Designing a minibinder for 4-oxalocrotonate tautomerase

Target, 4-oxalocrotonate tautomerase from Lactobacillaceae: MPLMRIDMLKGRSQAEIKQVLDISYHVMLKAFGAPDGDRYQVVTQHEPYEMPVLDTGLGIKRTDKVIIFNLVTRPRTTE

Starting binder, 76 residues: GLKMYVDDDGNLVVKLEPDDDVDIIISLYNENGELLVEVNLNKDKVPSRMISKDGPITVEVSRDPETGDLYATIRF

Structure prediction before any mutation:
Amino acid sequence: MPLMRIDMLKGRSQAEIKQVLDISYHVMLKAFGAPDGDRYQVVTQHEPYEMPVLDTGLGIKRTDKVIIFNLVTRPRTTE
Amino acid sequence: GLKMYVDDDGNLVVKLEPDDDVDIIISLYNENGELLVEVNLNKDKVPSRMISKDGPITVEVSRDPETGDLYATIRF
């Protein structure tokens, strides 16, 4: 699977964060056809001043519950 | 809650229900740091900003008119 970095604001419990990690892992494992255990995830919890998520011209008002998934693909062996 | 799954065609699907107060931003970068895809899902707005170049990765966003559920389907 690609490297997955997850950024969120502080406030979720460990159990909630684990659920985010586990769900996203299993989905990415299936989507990329990766073997079980090919898991590359980092979650970071932020203070509000560290993560100012503003309207980027989409007309969206962000909530304190925002989750950012950043994925970095690797070149696959060409066929 | 966070609803993610792979559909029968192998696409990544991200779902938000109308009463979810979660914003989801998914950014896919290549190894050179170029942004290939950006998906913004928010319960109050349908339009997602998609930054896609010609290539194998596509994104479709739809809303179910019956339930109001928002879907982003990402094909790699």

The binder's third strand, D23 to Y29, pairs backbone to backbone with the target strand from I67 to L71 and continues to T73. Binder L2, M4, V6 and L12 rest against a target helix spanning V20 to A31, while the fourth strand lies near the target loop carrying R62. The structures here are modeled, so every effect on binding is a prediction. Each variant is compared with the template, the best design so far, and all edits are to the binder.

1. Problem: What happens with V22D in a loop and N40I in the fourth strand? Solution: The pair is predicted to be damaging. D22 trades packing on target K65 and I67 for a salt bridge with target R12, and I40 cannot make asparagine's hydrogen bond to target R62. The new bridge apparently fails to cover these losses.

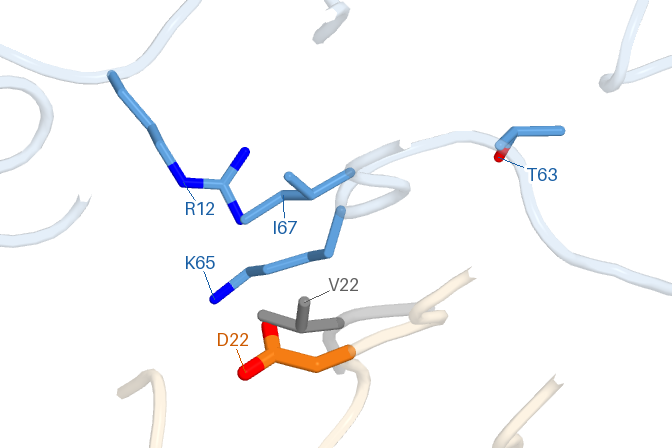
V22D beside target R12, K65 and I67, with the old side chain gray, the new one orange and target residues blue. Only one of the repeated predictions is pictured each time, with dashes for its possible hydrogen bonds; the text counts only contacts that most of the models share.

2. Problem: How do I26R, L36W and N42K fare together? Solution: They are predicted to be severely damaging, leaving no reliable bound arrangement. I26 packs on target F69, whereas L36 and N42 have little contact. A charge against that aromatic ring is a plausible cause, though the other edits may contribute.

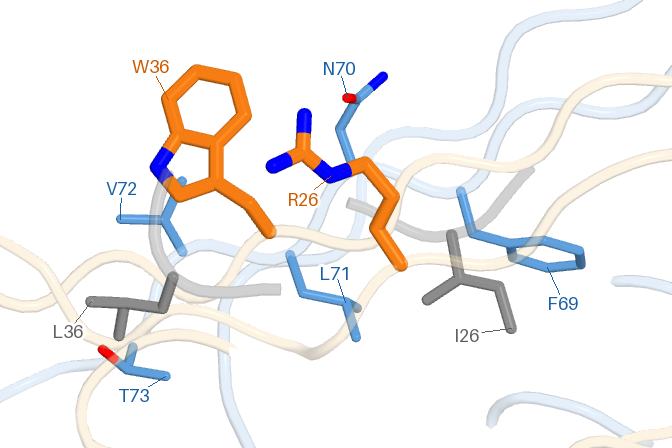
I26R and L36W, drawn on the template's pose, with target F69 to T73.

3. Problem: What does an aromatic ring do in the third strand, as I24F? Solution: This edit is predicted to be damaging. Both side chains pack on target I67 and F69, so the contacts do not explain it. The rigid ring may simply fit less well.

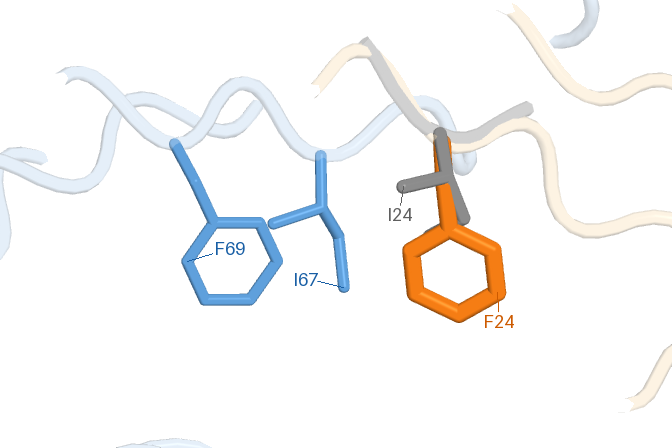
I24F with target I67 and F69.

4. Problem: What follows from Y5H and D23R? Solution: The combination is predicted to be damaging. Position 5 only grazes the target either way. R23 keeps the strand pairing and reaches target L54 and D55, but gives up aspartate's contacts with target R62 and T63. A positive charge may be unwelcome so near R62.

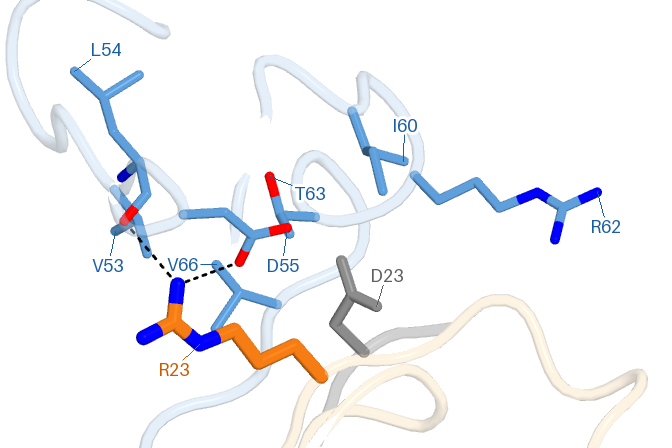
D23R with target L54, D55, R62 and T63.

5. Problem: How does the binder respond to L2A, M4S and N30D? Solution: Severe damage is predicted, and the model cannot place the binder with confidence. L2 and M4 cover V20 and V27 on the target helix, while N30 is peripheral. Shortening both hydrophobic side chains probably weakens that patch.

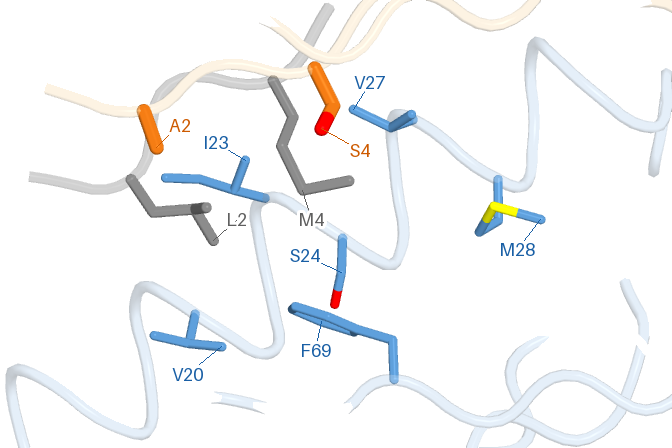
M4S and L2A with target V20, I23, S24 and V27.

6. Problem: What about N42D in the fourth strand? Solution: It is predicted to be advantageous. N42 merely brushes target I60 and K61, whereas D42 packs on target R62 and forms a salt bridge with it. A negative charge of nearly the same shape seems to suit this basic loop. The variant becomes the template.

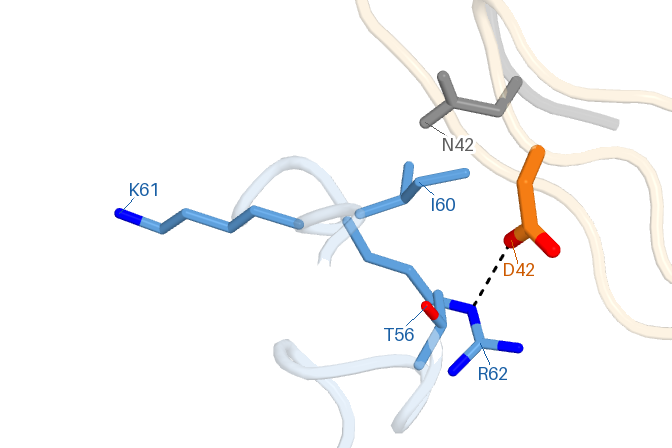
N42D with target I60, K61 and R62.

7. Problem: What comes of L12I, I24V and N30D? Solution: The set is predicted to be tolerated, but is not kept. I12 adds target A31 to its packing on V27, and V24 holds target F69 but releases I67. D30 stays marginal, and several contacts with target R62 disappear. Tolerance of N30D here suggests that the edits at positions 2 and 4 matter more in variant 5.

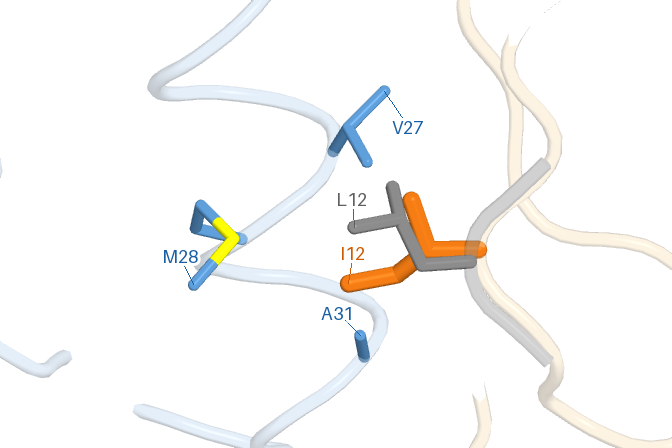
L12I with target V27, M28 and A31.

8. Problem: What is the effect of the loop edits N30M and E31D? Solution: Together they are predicted to be severely damaging, with no dependable complex. In the template, N30 hardly meets the target and E31 packs on target R74. Such modest contacts leave the size of the effect unexplained.

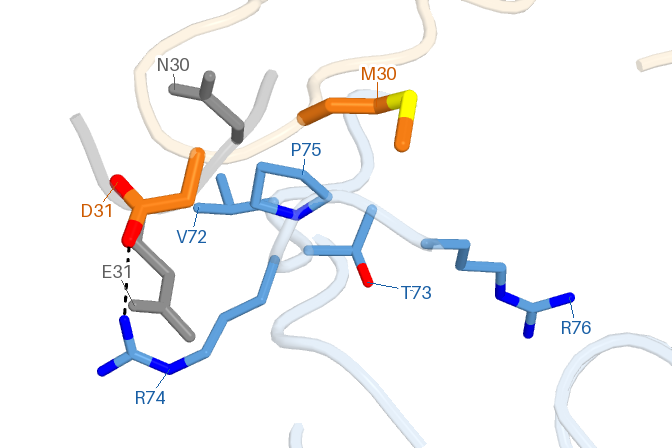
E31D and N30M with target V72 to R76.

9. Problem: How do S27N in the third strand and P47A in the fifth perform? Solution: This pair is predicted to be advantageous and gives the new template. N27 keeps the backbone pairing and adds packing and a hydrogen bond with target N70, amide meeting amide. A47 packs on target L58 and I60, where proline makes no lasting contact. Either edit could be responsible. Meanwhile, the salt bridge to target R62 passes from binder D42 to D23.

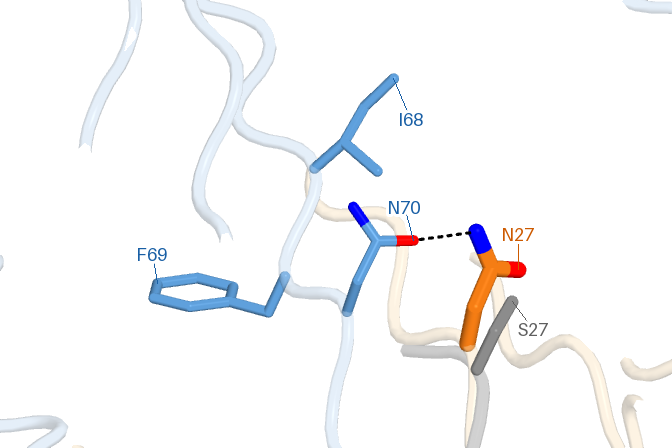
S27N with target I68, F69 and N70.

10. Problem: What do N27K and K45F bring? Solution: They are predicted to be damaging. K27 still pairs with the target strand but loses the side-chain contacts with N70. F45 packs on target L58 and I60, yet lacks lysine's hydrogen bond to the L58 backbone. Extra hydrophobic contact does not appear to replace these polar links.

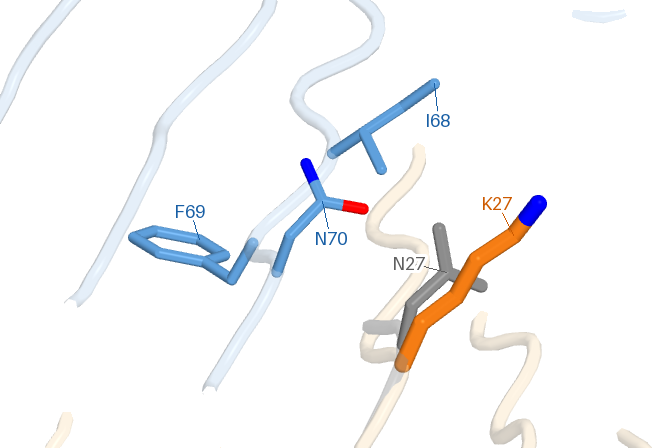
N27K with target I68, F69 and N70.

11. Problem: What does N40H do alone? Solution: The edit is predicted to be tolerated, and the template stays. Like asparagine, histidine packs on target L58 and I60 and hydrogen-bonds to R62, so the two seem to do the same job.

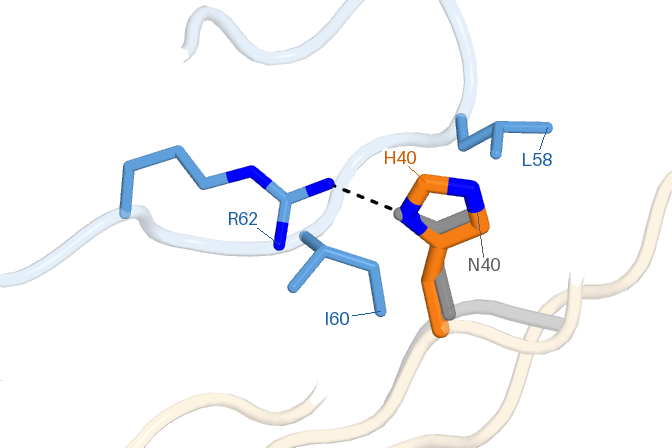
N40H with target L58, I60 and R62.

12. Problem: What follows from I26D in the third strand? Solution: It is predicted to be severely damaging, and no convincing binding mode remains. I26 packs on target F69 and L71, where burying a carboxylate would be costly. Together with variant 2, this suggests that neither charge suits the position.

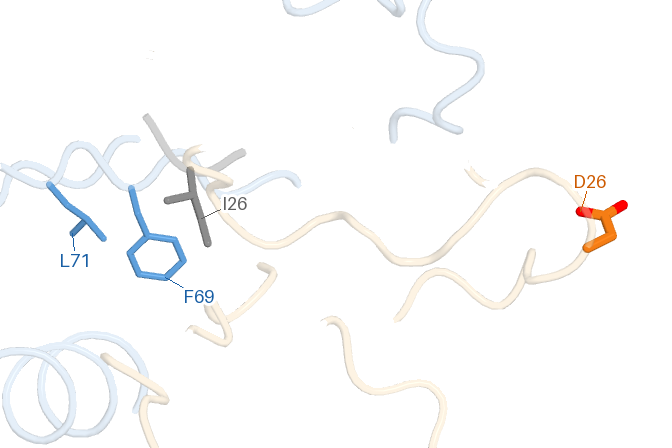
I26D, drawn on the template's pose, with target F69 and L71.

13. Problem: What if V22I, L28H and N40H come together? Solution: The trio is predicted to be advantageous, and all three carry forward. I22 and H40 keep their predecessors' contacts. H28 still packs on target L71, reaches F32 and turns a packing contact with T73 into a hydrogen bond. A ring that both packs and bonds is an attractive explanation, although L28H is not tested alone.

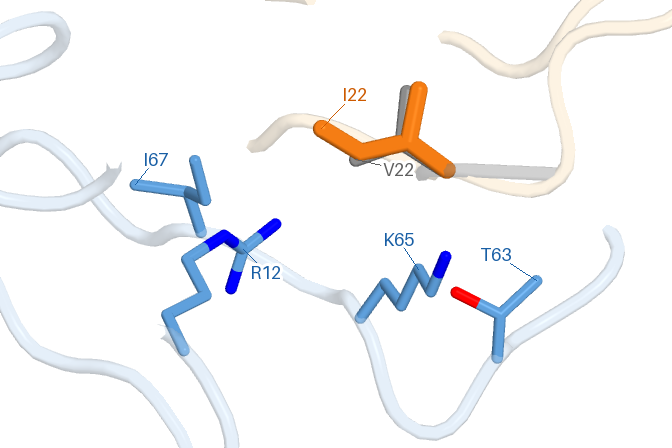
V22I with target R12, T63, K65 and I67.

14. Problem: What is the result of H40D? Solution: The edit is predicted to be damaging. D40 forms a salt bridge with target R62 but loses histidine's packing on L58 and I60. That hydrophobic contact seems to be worth more here than a charge pair.

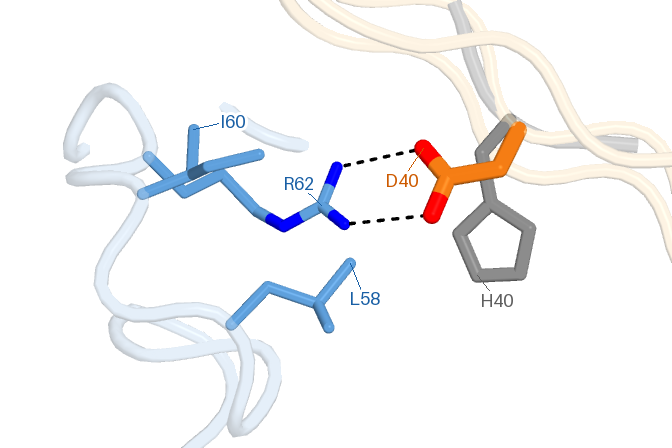
H40D with target L58, I60 and R62.

15. Problem: How do N27A and R49M turn out? Solution: They are predicted to be severely damaging, and the binder's placement becomes uncertain. Alanine cannot make N27's hydrogen bond to target N70, nor can methionine reproduce R49's side-chain bonding to the target T56 backbone. Either loss, or both, could account for it.

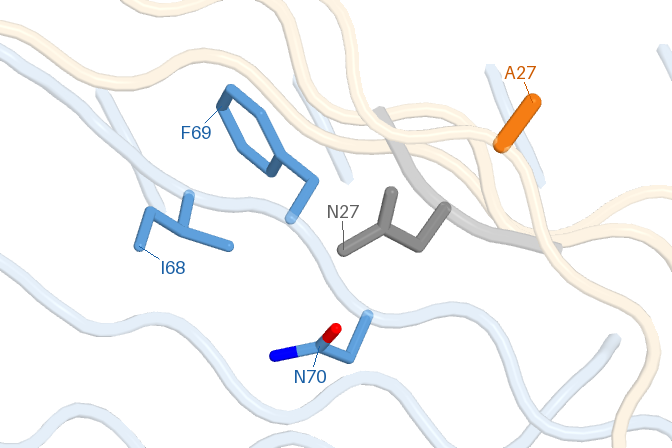
N27A, drawn on the template's pose, with target I68, F69 and N70.

16. Problem: What do M4W, E31N and H40E produce? Solution: This combination is predicted to be damaging. W4 extends methionine's packing to target M28 and F69. E40 keeps target L58 and I60, bridges to R62 and bonds to T56. However, N31 loosens from target T73, and binder L2 leaves target V20. The cause is unresolved, but a longer contact list clearly need not improve the prediction.

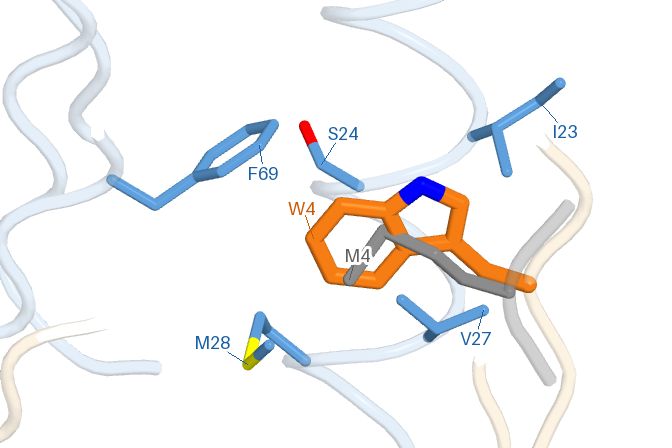
M4W with target I23, S24, V27, M28 and F69.

17. Problem: What happens with H28L and H40T? Solution: The pair is predicted to be damaging. L28 retains target L71 but loses F32 and the hydrogen bond to T73. The short T40 leaves target L58 and I60 and scarcely reaches R62. Both positions lose packing and a polar bond, so the blame cannot be divided.

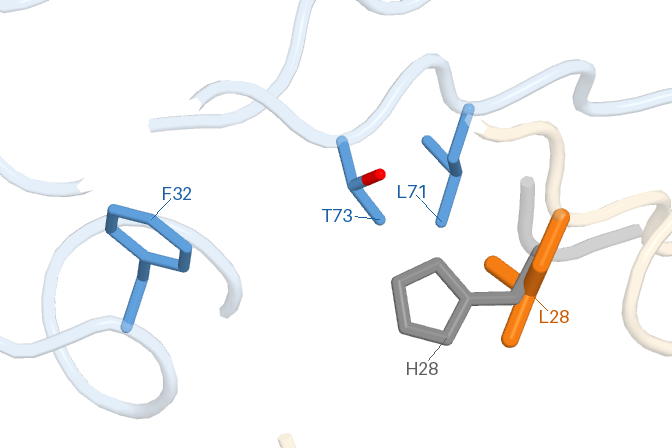
H28L with target F32, L71 and T73.

18. Problem: What is the effect of I25K and E31Y? Solution: Severe damage is predicted. K25 keeps the strand pairing and target I68 but loses packing on R62 and V66, while binder D23 loses contacts with target T63. Y31 gains a backbone bond to target T73 and packing on R74 and P75. Lysine near R62 is the likelier culprit, though it is not isolated.

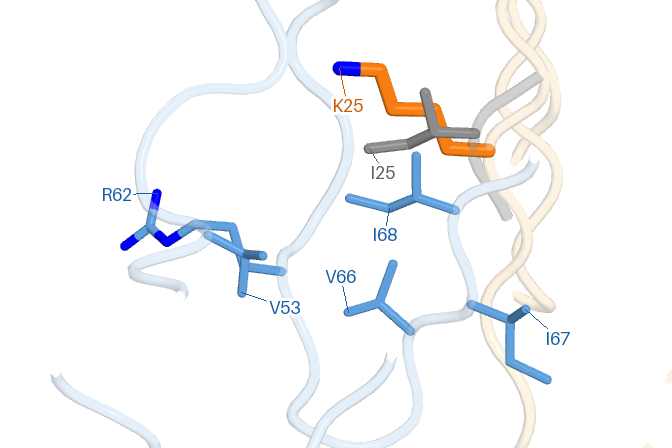
I25K with target R62, V66, I67 and I68.

19. Problem: What does L41I do in the fourth strand? Solution: It is predicted to be tolerated and is not adopted. Both isomers only skim target I60, so their different branching probably matters little.

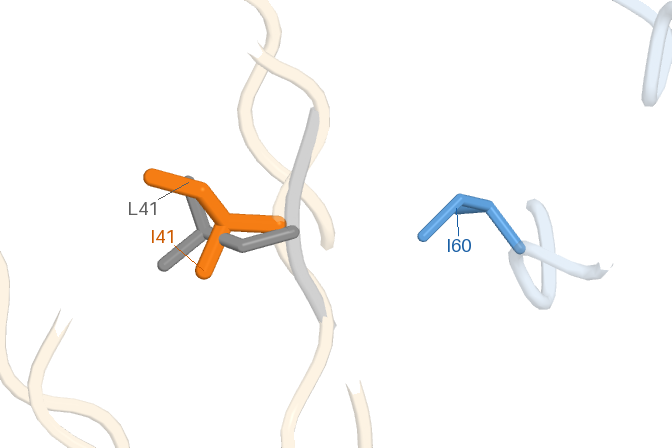
L41I with target I60.

The best design is variant 13, which carries V22I, S27N, L28H, N40H, N42D and P47A. It is predicted to be a large improvement on the start, with a confidently modeled interface.

Final binder: GLKMYVDDDGNLVVKLEPDDDIDIIINHYNENGELLVEVHLDKDKVASRMISKDGPITVEVSRDPETGDLYATIRF

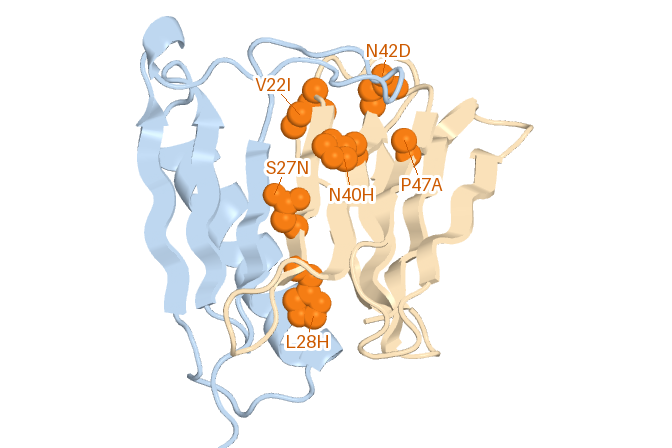
The final complex, with the target pale blue, the binder pale orange and side chains that differ from the start as orange spheres.

The predictions favor a binder strand paired along target I67 to T73, with aliphatic side chains at binder positions 24 to 26. Binder N27 supplies a polar partner for target N70, and H28 combines packing with a bond to target T73. Hydrophobic residues at binder positions 2, 4, 6 and 12 cover the target helix.

At the target's T56 to T63 loop, the favored designs have aspartates at binder 23 and 42, and asparagine or histidine at 40 to pack on L58 and I60 while bonding to R62. Binder A47 adds packing, and K45 and R49 bond to the loop's backbone. The predictions argue against charge at binder 26, an aromatic ring at 24 and trading packing for a salt bridge at 40. Less certainly, because these edits come in groups, they also discourage positive charge at 23 or 25 and small residues at 2 and 4.